# Reshaping a nanobody against a MarR family regulator

A helical protein surface that mixes oily and charged side chains poses a chemical problem: a binder must cover the nonpolar groups without burying charges that lack partners. Here that surface belonged to a MarR family transcriptional regulator from Thermomicrobia.

Target sequence: MREQRQRLTERLLENLRLVIQALHATSSRQWMELELTTAQLRMLFTLATAQPATVGELAERLDISGPTASHLVDRLVQAGLVSRAEDPADRRRTLVRLTAAGDDLTRRLRQGNREALLPLLERLALEDLESLDRGLAALAQAAKDSGLASPELERGVRDTGTR

Starting nanobody: QVQLQESGGGLVQTGGSLRLSCKASGRTSSINIMAWSRQAPGKQREFVASILWSDGTAYYSGSVKGRFTVSRDNAKETVYLQMNDLKPEDSAVYYCAALVPDGPFLGFPMLIYWGRGTQVTVSS

In silico complex, binder last:
């Protein structure tokens, strides 16, 4: 019993590793065809979290100089991914926001693992999909019981990570 | 905080071969995937090949499959691209990339680090 459980657990972890590796490999292609630097990507994701933002706010959030932030914004405007306008309350300030294209890109990049996972799930026989759902539902319940559940659901019950 | 340095580009005749190298430095233990992309003038950047750092599983675009081989040497923290049977349409700047899982959602979004690129020119 204990030896069977241990061997099955090891196989489960290895299978999970293989699935995660396949998701990363499958989804990585869209990242490799971007013409954006790491700094530009960080700025896009910062805006996606909280926009509009001034150039000064972006510089602060990214821990870079104002001139560096201004340069990054210029490049993203040229790429059609952000726009800027004068702040109507203070014409010395520039407000930056994602364009529709920038919003679409950041959304797709943040959710790329879901888009990679769905085709794999569609390949499963219904019996296998049902078995996977049962196993994952049981695991999700175990996480809730141990206090590892979603912060939104378990906000008041944080300190229970006992076995 | 990953830095990448490509080498091995140059001029070669149609049907020839080149081997590109990309050495990674910095916080290389976090790298999950190493990859090659290319960009010709006026064209969009194009995926060429990738390799999982952990086990060496490789993936190729259809345009290079069978002609190009990606490989790794983890001890040297280096990835290679062996390019055989080169064609004029393979002419481009070739970029090395390292992908690092960074997000809480199964490692998404990923950070991507680029090299400076190396020019490959295939003449007829």
């Amino acid at each position: 019993m204990r030896e069977q459980r241990q061997r099955l657990t090891e196989r489960l972890l290895e299978n999970l590793r293989l699935v995660i590796q396949a998701l990363h490999a499958t989804s990585s292609r869209q990242w490799m065809e971007l013409e954006l630097t790491t700094a530009q990507l960080r700025m896009l994701f910062t805006l996606a979290t909280a926009q509009p933002a001034t150039v000064g706010e972006l510089a602060e959030r990214l821990d870079i100089s104002g001139p560096t932030a201004s340069h990054l914004v210029d490049r993203l405007v040229q790429a059609g991914l952000v726009s800027r306008a004068e702040d109507p309350a203070d014409r010395r300030r520039t407000l930056v926001r994602l364009t529709a294209a920038g919003d679409d890109l950041t959304r797709r990049l943040r959710q790329g693992n879901r888009e990679a996972l769905l085709p794999l799930l569609e390949r499963l026989a219904l019996e296998d999909l049902e078995s996977l759902d049962r196993g994952l539902a049981a695991l999700a319940q175990a996480a809730k019981d141990s206090g590892l559940a979603s912060p939104e659901l378990e906000r008041g019950v944080r300190d229970t990570g006992t076995r | 905080q990953v830095q990448l340095q490509e080498s091995g580009g140059g001029l070669v005749q149609t049907g020839g071969s080149l081997r590109l190298s990309c050495k990674a430095s910095g916080r290389t233990s976090s790298i999950n995937i190493m990859a090659w992309s290319r960009q010709a003038p006026g064209k969009q950047r194009e995926f060429v090949a990738s390799i999982l750092w952990s086990d060496g599983t490789a993936y190729y675009s259809g345009s290079v499959k069978g002609r190009f081989t990606v490989s790794r040497d983890n001890a040297k923290e280096t990835v290679y691209l062996q390019m055989n049977d080169l064609k004029p349409e393979d002419s481009a700047v070739y970029y090395c990339a390292a992908l690092v899982p960074d997000g809480p959602f199964l490692g998404f979004p990923m950070l991507i680090y680029w090299g400076r690129g190396t020019q490959v020119t295939v003449s007829s």

All structures and binding outcomes were computed, not measured. Numbering runs sequentially along each chain, without an antibody scheme. Every replacement was made in the binding loops (CDRs) of the best design so far. The starting nanobody had no reliable placement on the target.

## p.Leu52Glu and p.Ile112Val

This design put a charge in CDR2 and shortened a CDR3 side chain, both at positions with unknown contacts. The nanobody was predicted to bind more loosely. Its placement stayed uncertain, so no contact explained the loss.

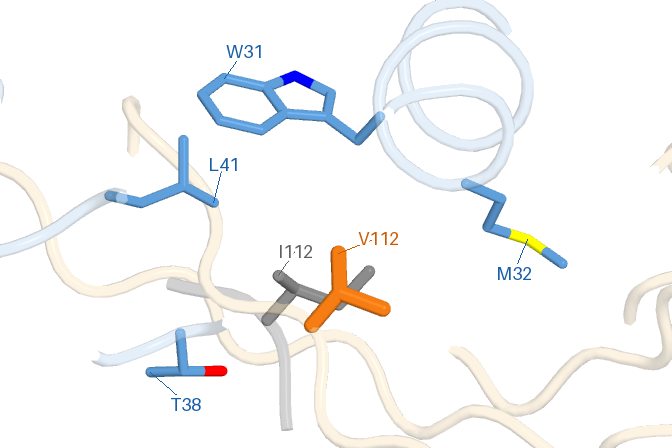
The p.Ile112Val site, with the old side chain gray, the new one orange, and target Trp31, Met32, Thr38 and Leu41 blue. Here and below, any dashes link polar atoms that lie close in one sampled model; the discussion ignores those that don't recur across predictions.

## p.Asn32Tyr and p.Phe105Leu

An aromatic ring was added to CDR1 and another removed from CDR3; neither old residue had known partners. All told, the variant was modelled to bind about as before. It still lacked a dependable pose and was not kept.

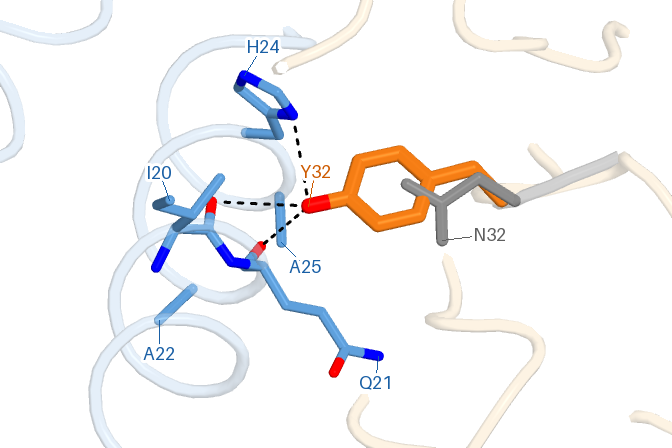
The p.Asn32Tyr site with target Ile20, Gln21 and His24.

## p.Leu99Pro

Proline replaced CDR3 Leu99, whose contacts were unresolved. Per the model, this probably lowered affinity. No trustworthy pose emerged, though proline may have restricted the loop's backbone or removed useful nonpolar surface.

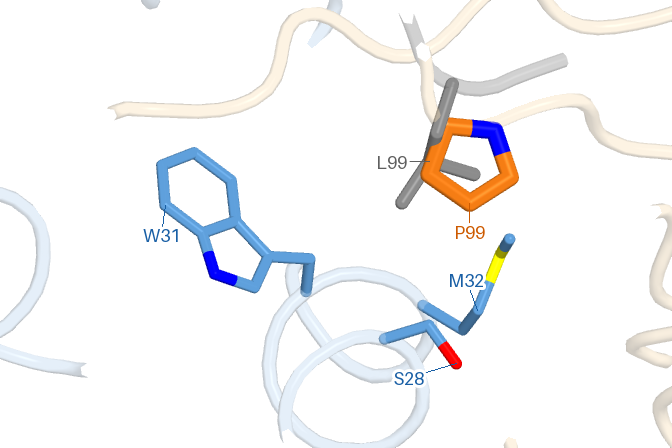
The p.Leu99Pro site with target Ser28, Trp31 and Met32.

## p.Pro109Val

CDR3 Pro109, also without assigned partners, became valine. Predicted affinity was reduced. The pose remained unsettled, so a role for proline in shaping the loop was only a guess.

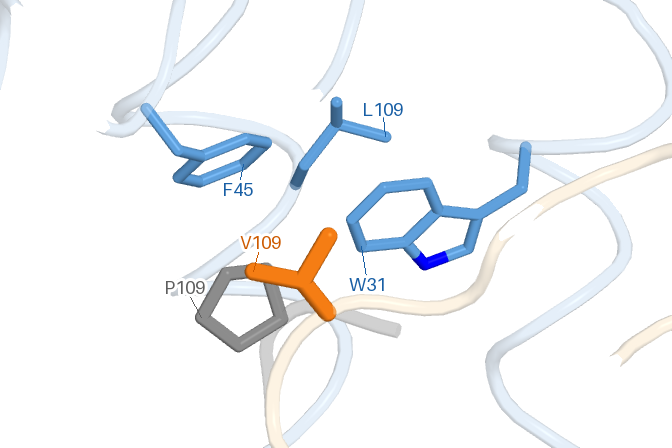
The p.Pro109Val site with target Trp31, Phe45 and Leu109.

## p.Met110Trp

Flexible Met110 in CDR3, its contacts unknown, became tryptophan. The change seemed to help predicted binding and was kept. The nanobody now had a credible pose, with Trp110 against target His24 and Trp31. Its broad, rigid ring plausibly anchored the loop against theirs.

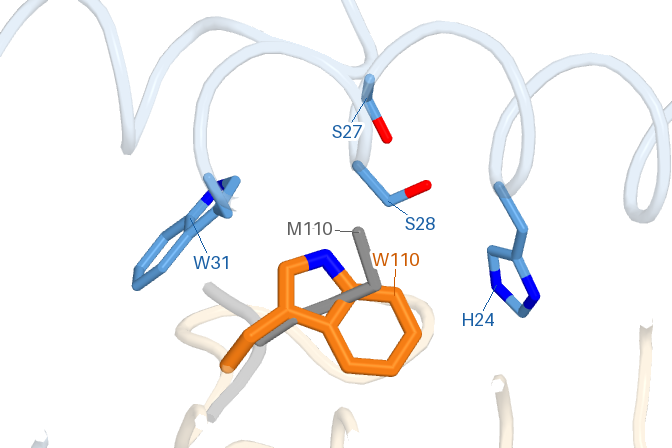
The p.Met110Trp site with target His24, Ser28 and Trp31.

## p.Trp110Ile and p.Ile112Tyr

In CDR3, Trp110 lay against target His24 and Trp31, while Ile112 touched Trp31 and hydrogen-bonded through its backbone to target Thr38. With isoleucine and tyrosine in their places, modelled binding was far looser. The pose became unreliable, perhaps through loss of the tryptophan ring, though either replacement could have been responsible.

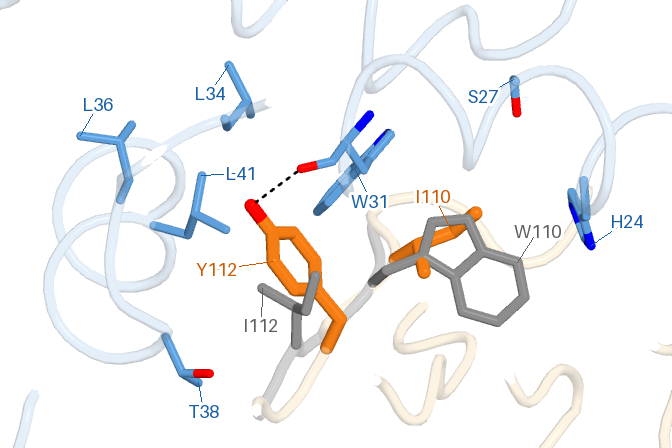
The p.Trp110Ile and p.Ile112Tyr sites with target His24, Trp31 and Thr38.

## p.Leu52Phe and p.Asp102Glu

CDR2 Leu52 rested on target Gln21, and CDR3 Asp102 only grazed target Gly161. With both enlarged, the nanobody was predicted to bind more tightly, and the pair was carried forward.

Phe52 covered target Gln21, His24 and Ala25, and Glu102 formed a salt bridge with target Arg42. Binder Leu111 and Tyr113 lost their packing on Arg42 and Thr38, respectively. Wider coverage, the acid's longer reach, or both may have outweighed that cost.

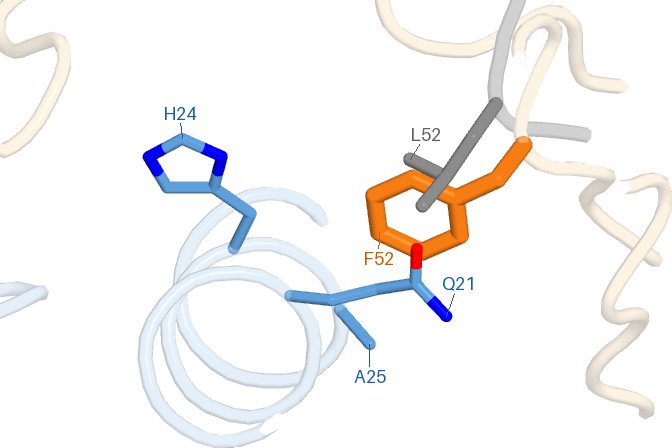
The p.Leu52Phe site with target Gln21, His24 and Ala25.

## p.Ile112Phe

Phenylalanine replaced Ile112, which met target Trp31 and Thr38. Overall, the variant was computed to bind more weakly. It kept those contacts and reached target Leu41, but binder Ser50 left target Met32, and binder Tyr60 lost its backbone hydrogen bond to target Arg29. The bulkier ring may have shifted the nanobody.

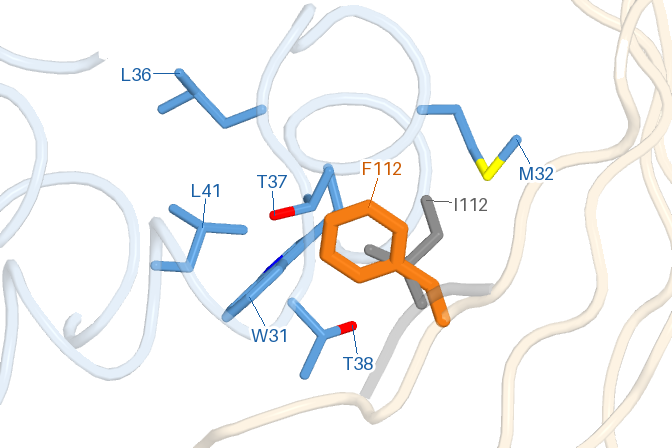
The p.Ile112Phe site with target Trp31, Met32, Thr38 and Leu41.

## p.Phe105Arg

CDR3 Phe105, lying against target Ile20, became arginine. By the model's estimate, affinity probably changed little, and the replacement was dropped. Arg105 found no lasting partner, suggesting that the Ile20 contact had contributed little.

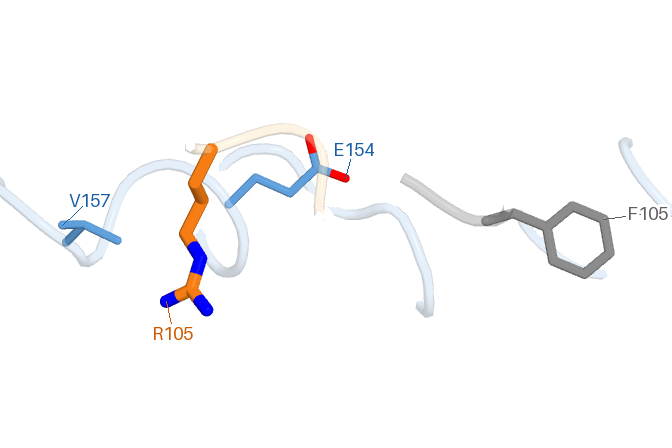
The p.Phe105Arg site with target Glu154 and Val157, the old binder overlaid on the new pose.

## p.Gly107Tyr

Tyrosine replaced CDR3 Gly107, which just brushed target Asn113. Predicted affinity was essentially unchanged, so glycine stayed. Tyr107 leaned on target Arg114, a reminder that an added contact need not bring a gain.

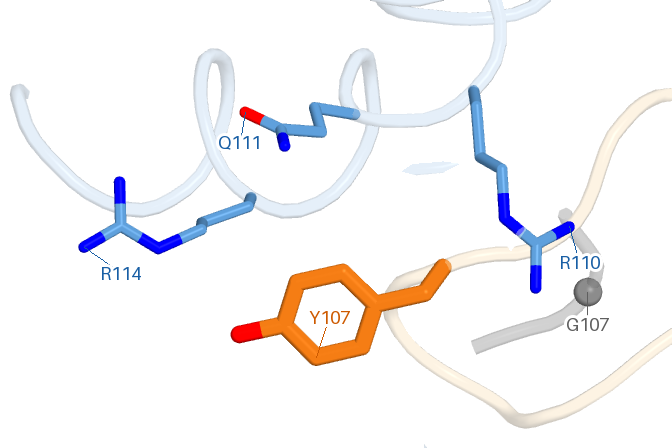
The p.Gly107Tyr site with target Arg110, Gln111 and Arg114, the old binder overlaid on the new pose.

## p.Ala35Gly and p.Leu106Phe

CDR1 Ala35 sat against target Met32, and CDR3 Leu106 against target Asn113. Shrinking the first and enlarging the second seemed to help modelled binding, and both were kept.

Gly35 only skimmed Met32, and Phe106 lightly touched target His24 and Asn113. Binder Ile112 gained packing on Met32 as Ser50 lost it, and binder Phe105 left Ile20. These contacts did not clearly explain the gain.

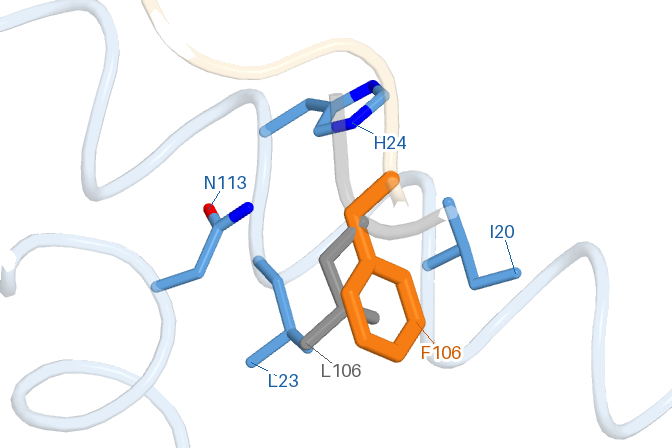
The p.Leu106Phe site with target Ile20, Leu23, His24 and Asn113.

## p.Ile112Asn

Ile112 now packed against target Trp31 and Met32, its backbone still bonded to Thr38. With asparagine there, the nanobody was expected to bind more loosely. Asn112 added a hydrogen bond to the Trp31 backbone and touched target Leu41, but lost Met32. A polar amide probably suited these oily neighbours poorly.

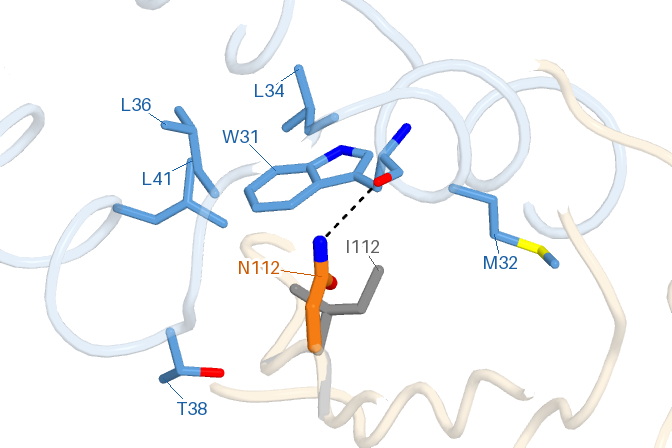
The p.Ile112Asn site with target Trp31, Met32, Thr38 and Leu41.

## p.Ile33Ser and p.Ile112Thr

Smaller hydroxyl-bearing residues replaced CDR1 Ile33, which touched target His24, and Ile112, which touched target Trp31, Met32 and Thr38. This nanobody was predicted to bind far more loosely. It could no longer be placed reliably, possibly because nonpolar surface was lost at either position or both.

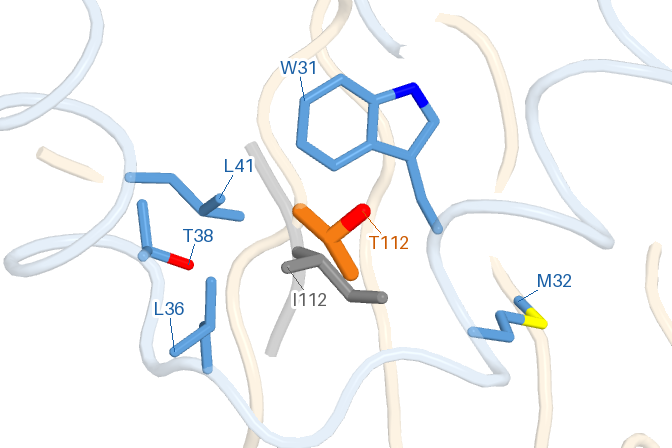
The p.Ile112Thr site with target Trp31, Met32 and Thr38.

## p.Pro109Val and p.Trp110Leu

Binder Pro109 contacted target Trp31, and Trp110 spanned target His24, Ser28 and Trp31. Taken together, their replacements made computed binding much weaker.

Val109 met target Phe45, Leu110 retained only Trp31, and binder Phe108 lost Trp31, although binder Asn32 gained a hydrogen bond to His24. Leucine probably covered too little, but p.Pro109Val had also been unfavorable alone.

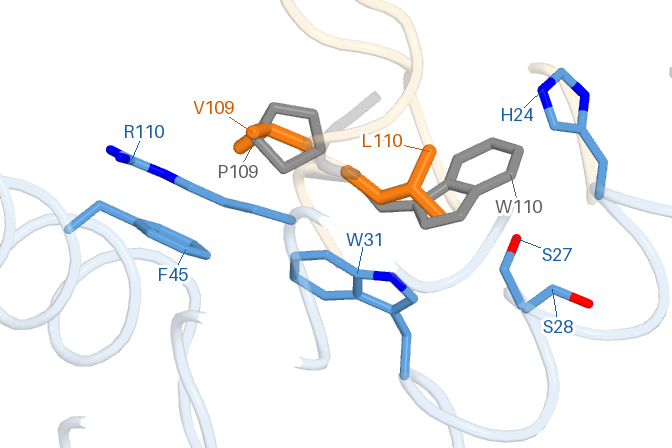
The p.Pro109Val and p.Trp110Leu sites with target His24, Ser28, Trp31 and Phe45.

## p.Phe108Ile

Isoleucine replaced CDR3 Phe108, which lay against target Trp31, Leu109 and Arg110. Per the model, this probably boosted affinity, and it became the best design so far. Ile108 kept Trp31 and Arg110 while trading Leu109 for target Phe45. A compact, branched side chain may have fitted this space better.

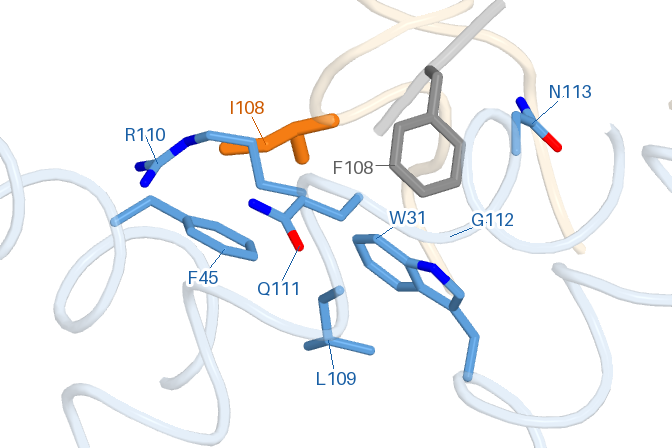
The p.Phe108Ile site with target Trp31, Phe45, Leu109 and Arg110.

## p.Ser54Glu and p.Phe106Leu

CDR2 Ser54 had no stable partner, while Phe106 by now rested on target Asn113, Arg114 and Leu117. After both replacements, predicted affinity was reduced.

Glu54 formed a salt bridge with target Arg17, the Leu106 backbone hydrogen-bonded to target His24 and Asn113, and binder Ile108 and Pro109 gained packing. However, binder Phe105 left target Leu23 and His24, and Gly107 lost its backbone bond to target Arg110. Losing the ring may have rearranged CDR3, though neither replacement was tested alone.

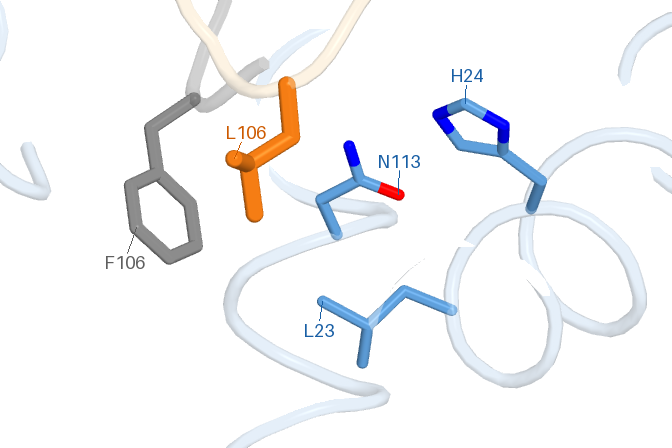
The p.Phe106Leu site with target Leu23, His24 and Asn113, the old binder overlaid on the new pose.

## p.Leu99Trp

Binder Leu99, nestled against target Ser28 and Met32, became tryptophan. The change seemed to hurt predicted binding badly.

Trp99 touched target His24, Ser28 and Trp31 but not Met32. Binder Asn32 gained a hydrogen bond to His24, while Trp110, Phe106 and Gly107 lost contacts with target Ser28, Leu117 and Arg110, respectively. The new ring probably competed with Trp110 for space.

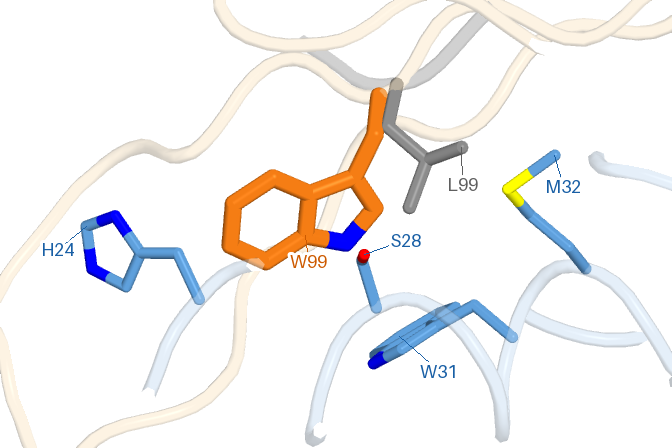
The p.Leu99Trp site with target His24, Ser28, Trp31 and Met32.

## What this target wants from a binder

The best design overall carried p.Ala35Gly, p.Leu52Phe, p.Asp102Glu, p.Leu106Phe, p.Phe108Ile and p.Met110Trp. It had a confidently modelled interface and was predicted to bind far better than the start.

Final sequence: QVQLQESGGGLVQTGGSLRLSCKASGRTSSINIMGWSRQAPGKQREFVASIFWSDGTAYYSGSVKGRFTVSRDNAKETVYLQMNDLKPEDSAVYYCAALVPEGPFFGIPWLIYWGRGTQVTVSS

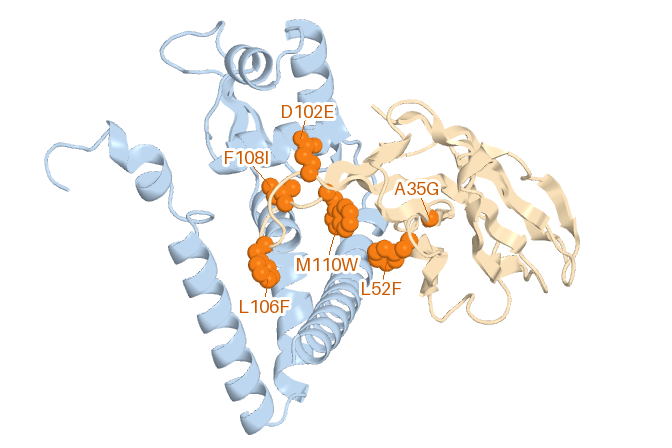
The final complex, with the target pale blue, the binder pale orange, and side chains that differ from the start as orange spheres.

The predictions favored nonpolar CDR3 side chains fitted around target Trp31 and Met32: tryptophan at binder position 110 and medium-sized aliphatic residues at 99, 108 and 112. Framework Phe47 and Trp114 also covered Met32.

Around this core, they favored phenylalanine at 52 and 106, glycine at 35, and glutamate at 102 facing target Arg42, although each arrived as half of a pair. Binder Asp55 and Gln39 supplied polar links to target Arg17 and Glu35, respectively. Positions 105 and 107 tolerated the replacements tried, without benefit.

The predictions argued against proline or tryptophan at 99, valine at 109, aromatic or polar residues at 112, and designs that gave up Trp110. They generally favored preserving the core's fit over adding bulk or hydrogen bonds at its expense.